# Swapping side chains on a nanobody against a plasmid stabilization protein

The target is a plasmid stabilization system protein from Gammaproteobacteria.

Target sequence: MRFEYSFAFRDQLHDRFYYLARHIGQIATQELLDSFIAGFEGRVNGHPESTPLCIEAADLGFTTYHDYVDPKLQLRAIYRFSESEGIVYPLLFLSTKQSIRQALIQYCLRQ

Starting nanobody, numbered sequentially along the chain: DVQLVESGGGLVQPGGSLRLSCAASESLFSLLGMAWYRQGPGEQRELVAVIRRTGITDYADSVKGRFTISRDNAKNMVYLLMSNLRPEDTAVYYCNRRGGTPWGQGTQVTVSS

Predicted structure:
Amino acid sequence: MRFEYSFAFRDQLHDRFYYLARHIGQIATQELLDSFIAGFEGRVNGHPESTPLCIEAADLGFTTYHDYVDPKLQLRAIYRFSESEGIVYPLLFLSTKQSIRQALIQYCLRQ
Amino acid sequence: DVQLVESGGGLVQPGGSLRLSCAASESLFSLLGMAWYRQGPGEQRELVAVIRRTGITDYADSVKGRFTISRDNAKNMVYLLMSNLRPEDTAVYYCNRRGGTPWGQGTQVTVSS
Repeated sequence: MRFEYSFAFRDQLHDRFYYLARHIGQIATQELLDSFIAGFEGRVNGHPESTPLCIEAADLGFTTYHDYVDPKLQLRAIYRFSESEGIVYPLLFLSTKQSIRQALIQYCLRQ
Repeated sequence: DVQLVESGGGLVQPGGSLRLSCAASESLFSLLGMAWYRQGPGEQRELVAVIRRTGITDYADSVKGRFTISRDNAKNMVYLLMSNLRPEDTAVYYCNRRGGTPWGQGTQVTVSS
């Protein structure tokens, strides 16, 4: 299964790296983010619709977006799946403390 | 679509050197750690070397001091310079992200006199 990460997701991952690196160092940060991506892709690969629907996206009219959360790392990926293409589109990378609604609004304005 | 292409393998004598290359068309390449793995005949794939996005490296004990991992984020390339090769280094070598799928076809390294 292919994963095609949005520009917003990549920018958020980049920003999170530098934020965390100042607090826990570059080695621990890299291991944490590598682990999150591996866990996300491992969970979604083959079962892209096994995670909860994103309620905040549904409230904005996007009823097929999913919300993957790693509760140990307190990080999340908001994604959609295209069955016809066989592609997962990870759209947003957020901490569990960030507003999903505000992040979705900003993402949609860039479309 | 091919995401990972390993190259640079071949037949080399003990004590020789090889430089492996990995072309990655991965959209997260410059943001994540990359690694080389190897799989010998009848063995499981094992981690050989890791390079983090900022260049910090780590190595399996069996190759430390002989192998050097490097990356070029602008070109989406990862390299493995192998020196002082031993017959035990004979394997198919693969690059990937830590925990990534799918795998490339790998590149065969054979160390034999």

Every structure here is predicted, and every outcome is inferred from those predictions rather than measured.

## The CDR1 and CDR2 loops

Problem: What happens when the binder takes Leu28Val and Leu32Asn together in CDR1?

Solution: The candidate comes out far behind the starting design, our reference, in the prediction. Binder Leu28 normally nestles among target Tyr5, Arg10, Leu13 and Ile37, and Leu32 also meets that isoleucine. With the swaps, the binder cannot be placed reliably. Lost hydrophobic surface is a plausible cause, though neither swap can be singled out.

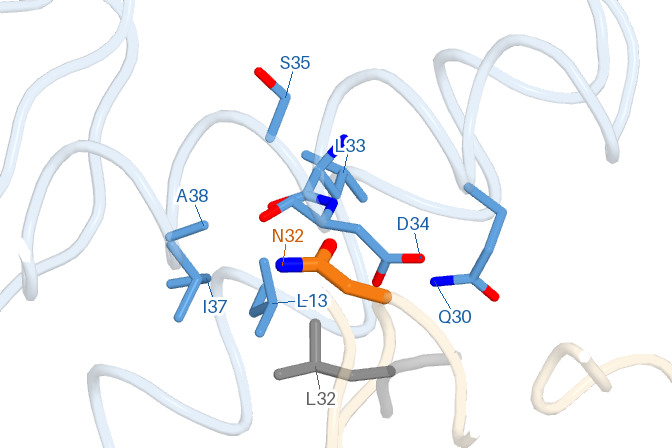
Leu32Asn is overlaid on the reference pose near target Asp34 and Ile37, with the old side chain gray, the new one orange and target residues blue. Only one of the repeated predictions is pictured each time, with dashes for its possible hydrogen bonds; some don't hold up in repeat predictions, and the text doesn't count them.

Problem: How do Arg52Trp and Arg53Trp fare in CDR2?

Solution: The pair is predicted to be very harmful. Binder Arg52 forms a salt bridge with target Glu31, while binder Arg53 hydrogen-bonds to target His14 and lies against Phe17 and Gln30. The tryptophans remove charge and add rigid bulk, either of which could explain why no dependable binding arrangement emerges.

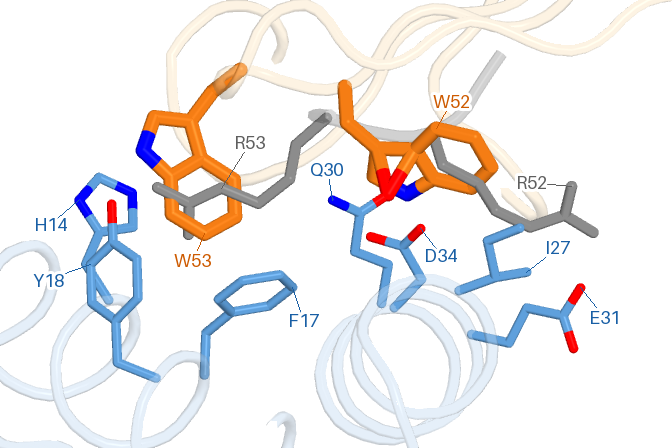
Arg52Trp and Arg53Trp appear beside target His14, Phe17, Gln30 and Glu31.

Problem: What does Leu32Ile alone do in CDR1?

Solution: The modelled interface deteriorates sharply. Leucine rests against target Ile37, whereas isoleucine leaves the binder's placement uncertain. The two are equal in size and similarly hydrophobic, so shape probably matters here.

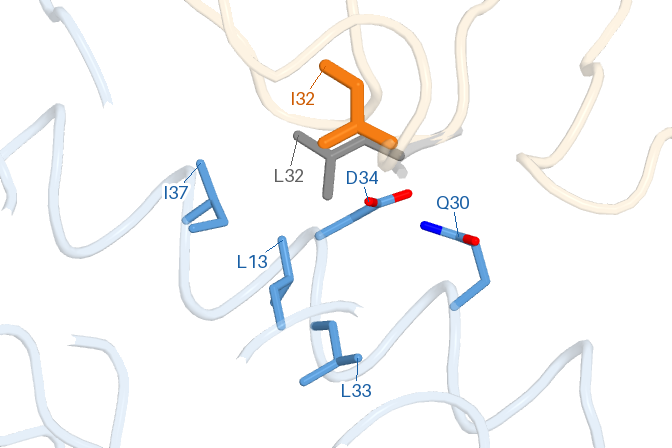
Leu32Ile is shown with target Leu33, Asp34 and Ile37.

Problem: And the same exchange elsewhere in CDR1, Leu28Ile?

Solution: This candidate falls far behind in the prediction. Leucine's seat among target Tyr5, Arg10, Leu13 and Ile37 gives way to an unreliable model. Isoleucine, like valine, branches next to the backbone, which may fit this site poorly.

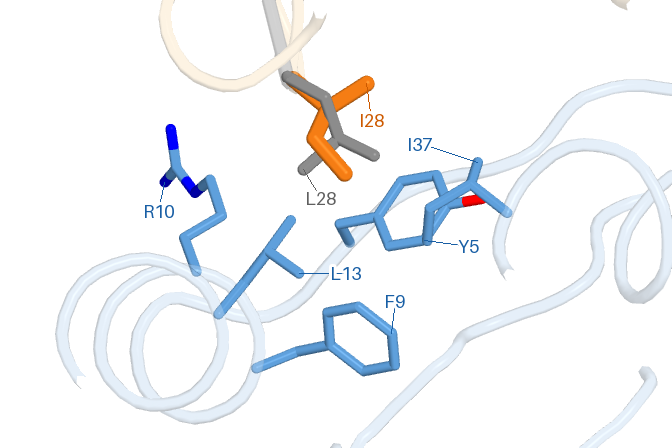
Leu28Ile sits among target Tyr5, Arg10, Leu13 and Ile37.

Problem: What follows from Gly33Glu in CDR1?

Solution: The modelled interaction gets much weaker. The glycine makes a backbone hydrogen bond with target Asp34, and the candidate has no settled position. Glutamate would bring bulk and negative charge beside that aspartate, so crowding and repulsion are both plausible.

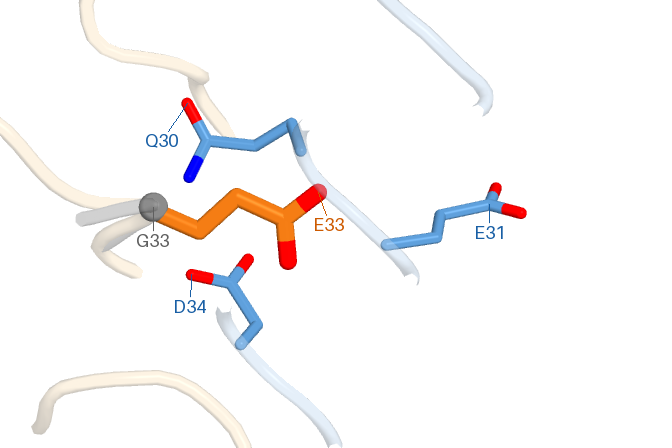
Gly33Glu is overlaid on the reference pose near target Gln30, Glu31 and Asp34.

Problem: How does CDR1 respond to Leu32Lys?

Solution: The swap is predicted to be very harmful, and the complex becomes uncertain. Lysine puts a charge where leucine covers target Ile37, a nonpolar partner. Since isoleucine also fares badly, losing leucine's shape may matter as much as gaining charge.

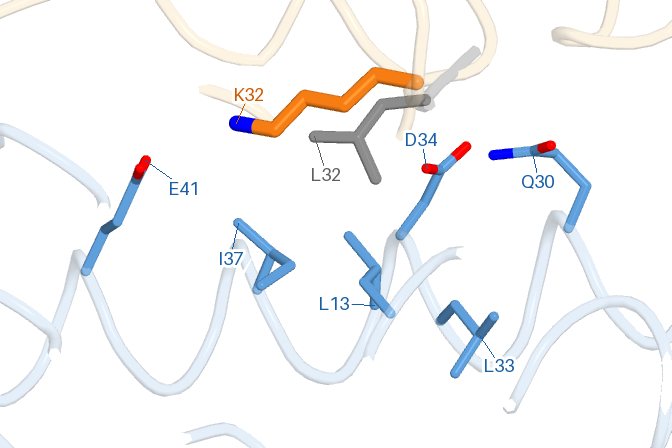
Leu32Lys is drawn with target Asp34, Ile37 and Glu41.

Problem: What is the effect of Ile56Tyr in CDR2?

Solution: The modelled interface deteriorates greatly. Isoleucine leans on target Gln26 and Ile27, but no trustworthy contacts can be assigned to tyrosine. Its ring may be too large to lie against this stretch of helix.

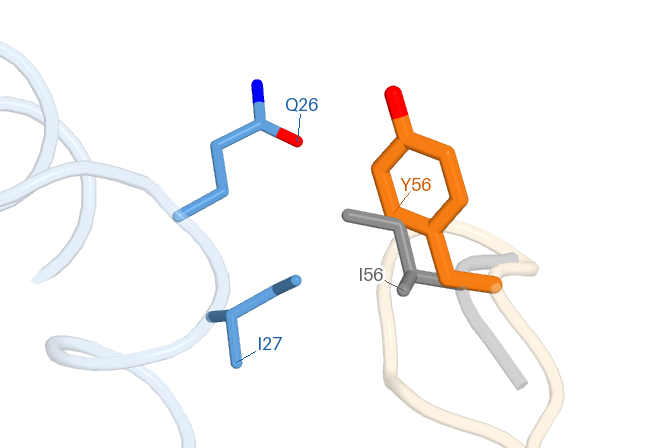
Ile56Tyr appears next to target Gln26 and Ile27.

Problem: Where does Arg53Leu in CDR2 leave the binder?

Solution: It lands far behind in the prediction, with no reliable placement. Arginine runs along target Phe17 and Gln30 and reaches His14. The shorter, branched leucine may be unable to follow that path.

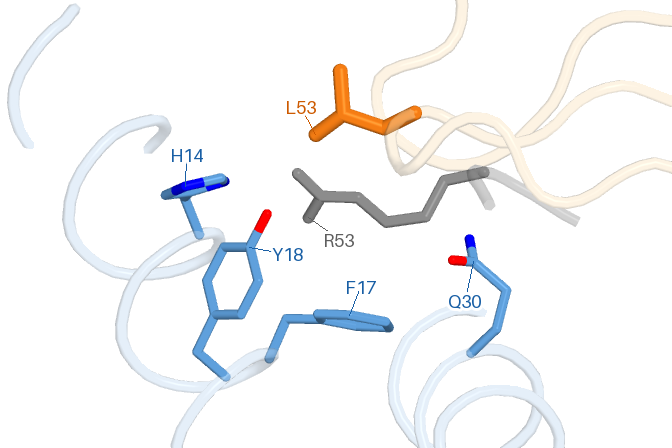
Arg53Leu is shown with target His14, Phe17, Tyr18 and Gln30.

## CDR3 and its neighbouring loops

Problem: What does Gly99Ala do in CDR3?

Solution: The modelled interaction gets weaker. Glycine only grazes target Ala38, while alanine makes fuller contact with it. That gain does not explain the result, and it shows that added contact need not make a better design.

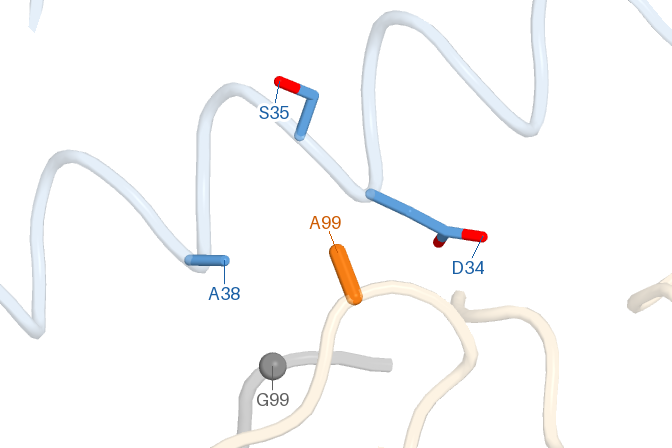
Gly99Ala lies near target Asp34, Ser35 and Ala38.

Problem: What if Arg53His in CDR2 accompanies Gly99Met in CDR3?

Solution: Together they are predicted to be very harmful. The reference's contacts, from the arginine to target His14 and Phe17 and faintly from the glycine to target Ala38, have no dependable counterpart in this candidate. Histidine may lack the reach, but its effect cannot be separated from methionine's.

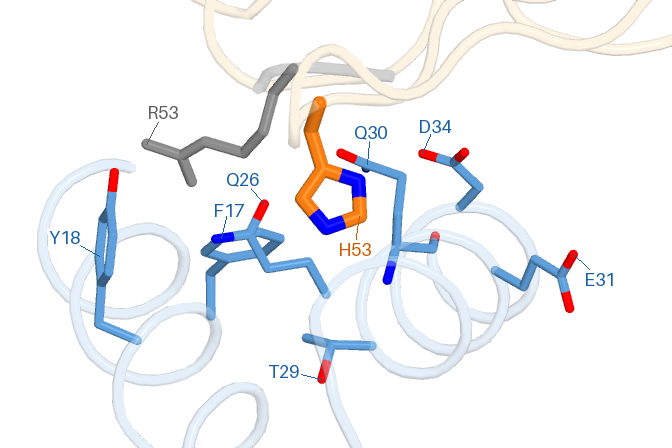
Arg53His is overlaid on the reference pose near target Phe17, Tyr18 and Gln30.

Problem: How do Leu32Ala and Gly33Pro play out in CDR1?

Solution: The modelled interface deteriorates severely, leaving the docking in doubt. Alanine offers less surface to target Ile37, and proline restricts the backbone that bonds to target Asp34 while removing its amide hydrogen. Either could be responsible.

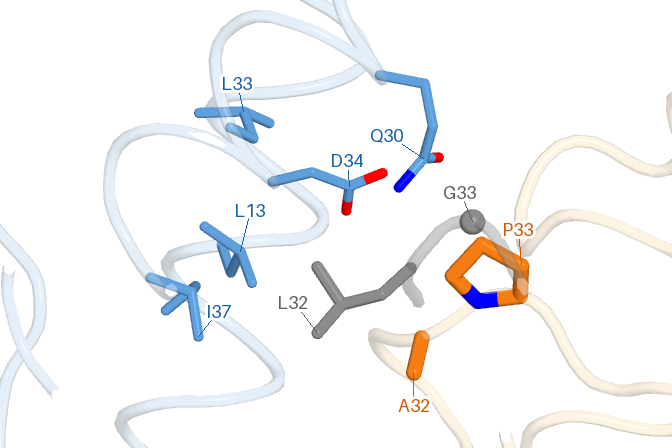
Leu32Ala and Gly33Pro appear with target Leu33, Asp34 and Ile37.

Problem: What comes of Arg97His in CDR3?

Solution: The candidate trails far behind in the prediction. Arginine forms a salt bridge with target Glu41, and with histidine no convincing complex forms. Being shorter and mostly uncharged at neutral pH, histidine probably cannot sustain that pairing.

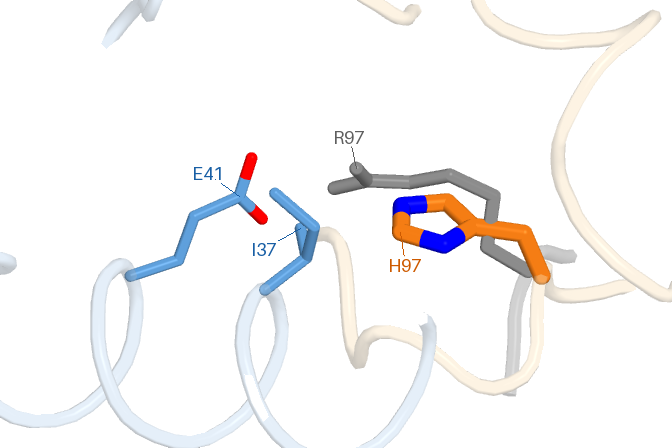
Arg97His is drawn beside target Ile37 and Glu41.

Problem: How does Arg53Tyr in CDR2 compare with the reference?

Solution: The modelled interaction gets much weaker. Arginine fits among target His14, Phe17 and Gln30, whereas tyrosine leaves the binding arrangement unresolved. Alongside the tryptophan, leucine and histidine candidates, this suggests that the site prefers a flexible, unbranched chain.

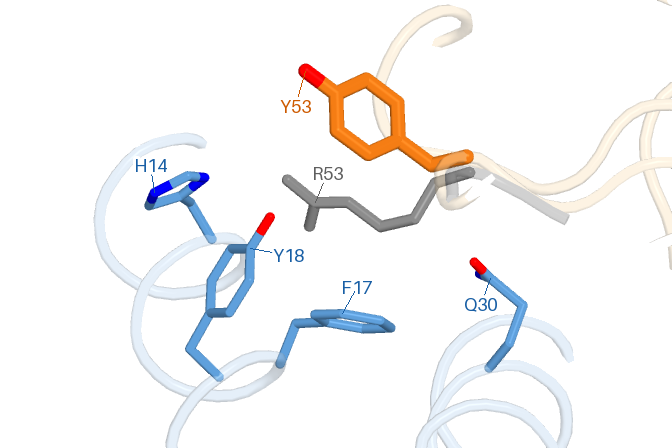
Arg53Tyr is overlaid on the reference pose beside target His14, Phe17, Tyr18 and Gln30.

Problem: What does Leu31Phe bring to CDR1?

Solution: It is predicted to be harmful. Leucine touches target Arg10, Leu13 and His14. Phenylalanine keeps Leu13, trades the others for target Phe17 and Leu33, and makes a backbone hydrogen bond with Gln30. Binder Ser27 also gains a hydrogen bond to the backbone of target Phe3, while binder Leu28 loses target Arg10. The ring seems to shift the loop at a net cost, and the starting design remains the reference.

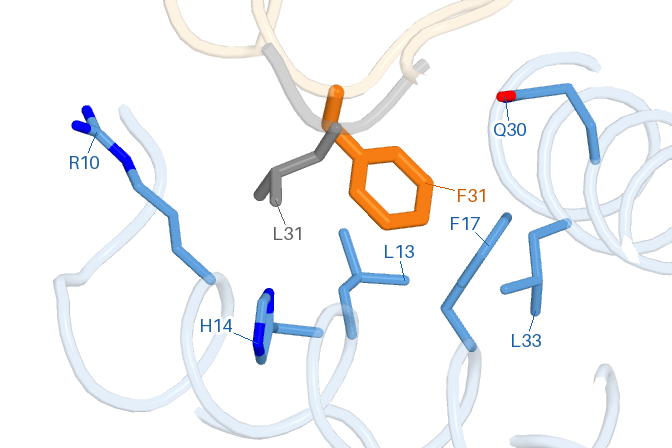
Leu31Phe sits among target Arg10, Leu13, His14, Phe17 and Leu33.

## In and around CDR2

Problem: What happens with Asp58Thr, at the end of CDR2?

Solution: The candidate comes out ahead in the prediction and becomes the reference. Neither aspartate nor threonine keeps any consistent contact with the target, so the contacts do not explain the gain.

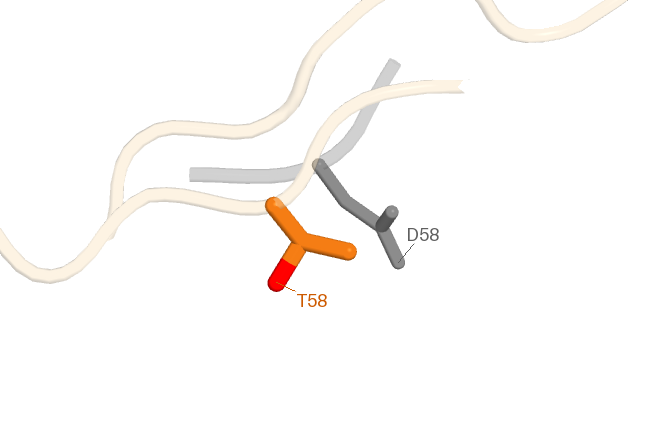
Asp58Thr is shown with no target residue close enough to draw.

Problem: With binder Thr58 in place, how do Gly33Ser in CDR1 and Arg53Met in CDR2 fare?

Solution: The modelled interface improves, and both swaps join the reference. Serine keeps the backbone hydrogen bond with target Asp34 and adds one from its side chain, a small hydroxyl being a natural partner for a carboxylate. Methionine gives up the bond to target His14, lies against Phe17 and Tyr18, and retains the backbone bond with Gln30. Its flexible, sulfur-containing chain plausibly suits those aromatic rings. Neither swap is tested alone, so the credit belongs to the pair.

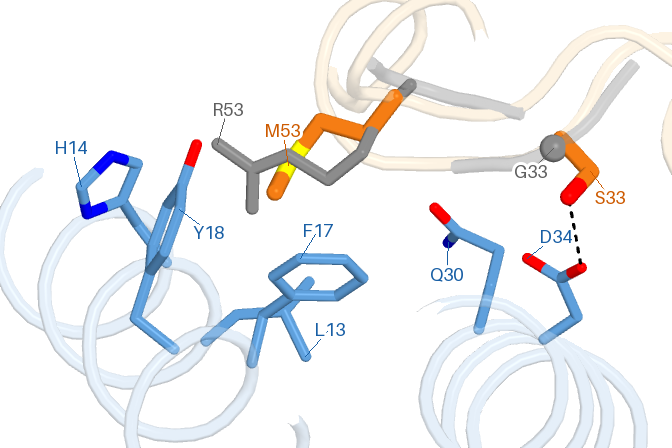
Gly33Ser and Arg53Met appear with target His14, Phe17, Tyr18, Gln30 and Asp34.

## The CDR1 and CDR3 flanks

Problem: What do Ser27Leu and Leu28Tyr do in CDR1?

Solution: They are predicted to be very harmful. Serine only brushes target Phe3, Tyr5 and Arg10, while binder Leu28 fills the neighbouring site by target Leu13 and Ile37. After the swaps the binder has no reliable position. Both side chains grow, so crowding by either is possible.

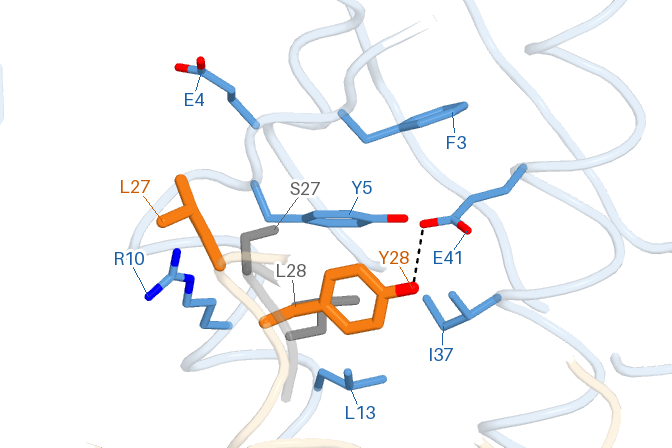
Ser27Leu and Leu28Tyr are drawn with target Phe3, Tyr5, Arg10, Leu13 and Ile37.

Problem: What is the result of Gly99His in CDR3?

Solution: The swap is predicted to be helpful and is carried forward. Where glycine just skims target Ala38, histidine settles against target Glu31, Asp34 and Ser35, hydrogen-bonding to Glu31 and Ser35. A ring that can donate and accept hydrogen bonds appears to suit this polar, acidic patch in a way that alanine's methyl group cannot.

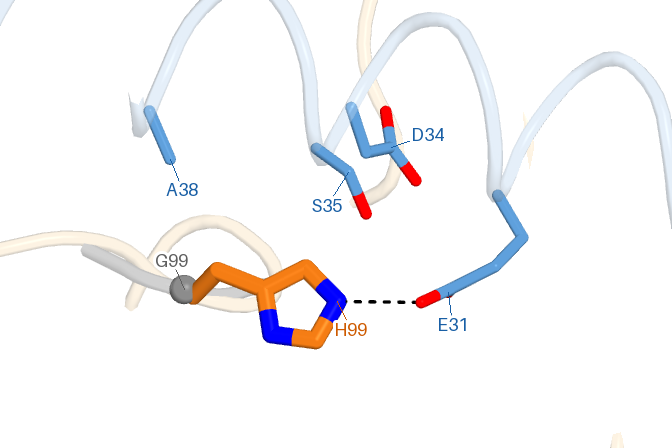
Gly99His lies beside target Glu31, Asp34, Ser35 and Ala38.

Problem: How do Leu28Phe in CDR1 and Thr54Val in CDR2 compare with this reference?

Solution: The modelled interaction gets weaker, so neither is kept. Phenylalanine retains leucine's partners and adds target Phe9, and binder Ser27 gains a hydrogen bond to target Arg10. Valine still meets target Phe17 and Gln26 but lacks the hydroxyl that bonds to Gln26. That loss may outweigh the gains, or the larger ring may fit less comfortably.

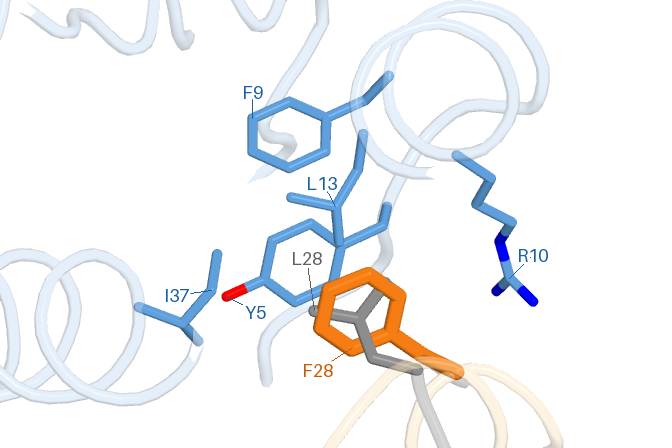
Leu28Phe sits among target Tyr5, Phe9, Arg10, Leu13 and Ile37.

## The whole interface

The best design carries Gly33Ser, Arg53Met, Asp58Thr and Gly99His. It comes out far ahead of the start in the prediction, with a confidently modelled interface.

Final sequence: DVQLVESGGGLVQPGGSLRLSCAASESLFSLLSMAWYRQGPGEQRELVAVIRMTGITTYADSVKGRFTISRDNAKNMVYLLMSNLRPEDTAVYYCNRRHGTPWGQGTQVTVSS

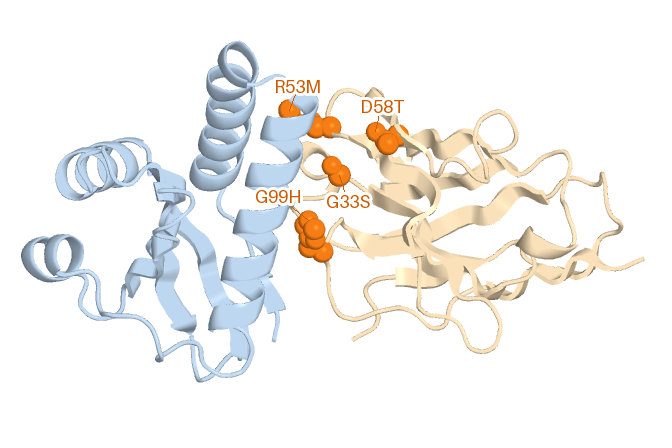
The final complex shows the target in pale blue and the binder in pale orange, with Gly33Ser, Arg53Met, Asp58Thr and Gly99His as orange spheres.

The predictions favor leucines at binder positions 28, 31 and 32, together covering the target surface around Tyr5, Arg10, Leu13 and Ile37. Shape seems to count as well as hydrophobicity, since even isoleucine is predicted to be very harmful at 28 and 32. In CDR2 they favor a flexible chain at 53, with methionine against target Phe17 and Tyr18. Binder Arg52, Thr54 and Ile56 cover the helix bearing target Gln26, Ile27 and Gln30.

The target's acidic stretch favors hydrogen-bond donors and positive charge. In the final model, binder Ser33 bonds to target Asp34, and binder His99 to target Glu31 and Ser35. Binder Arg97 pairs with target Glu41, and the salt bridge to target Glu31 now comes from binder Arg98 instead of Arg52. Threonine is preferred to aspartate at binder position 58, for reasons the contacts do not reveal.

In the binder, the predictions argue against rings or leucine at 53, aromatic bulk at 31 or 56, glutamate at 33, alanine at 99 and histidine at 97, and against disturbing the leucines at 28 and 32.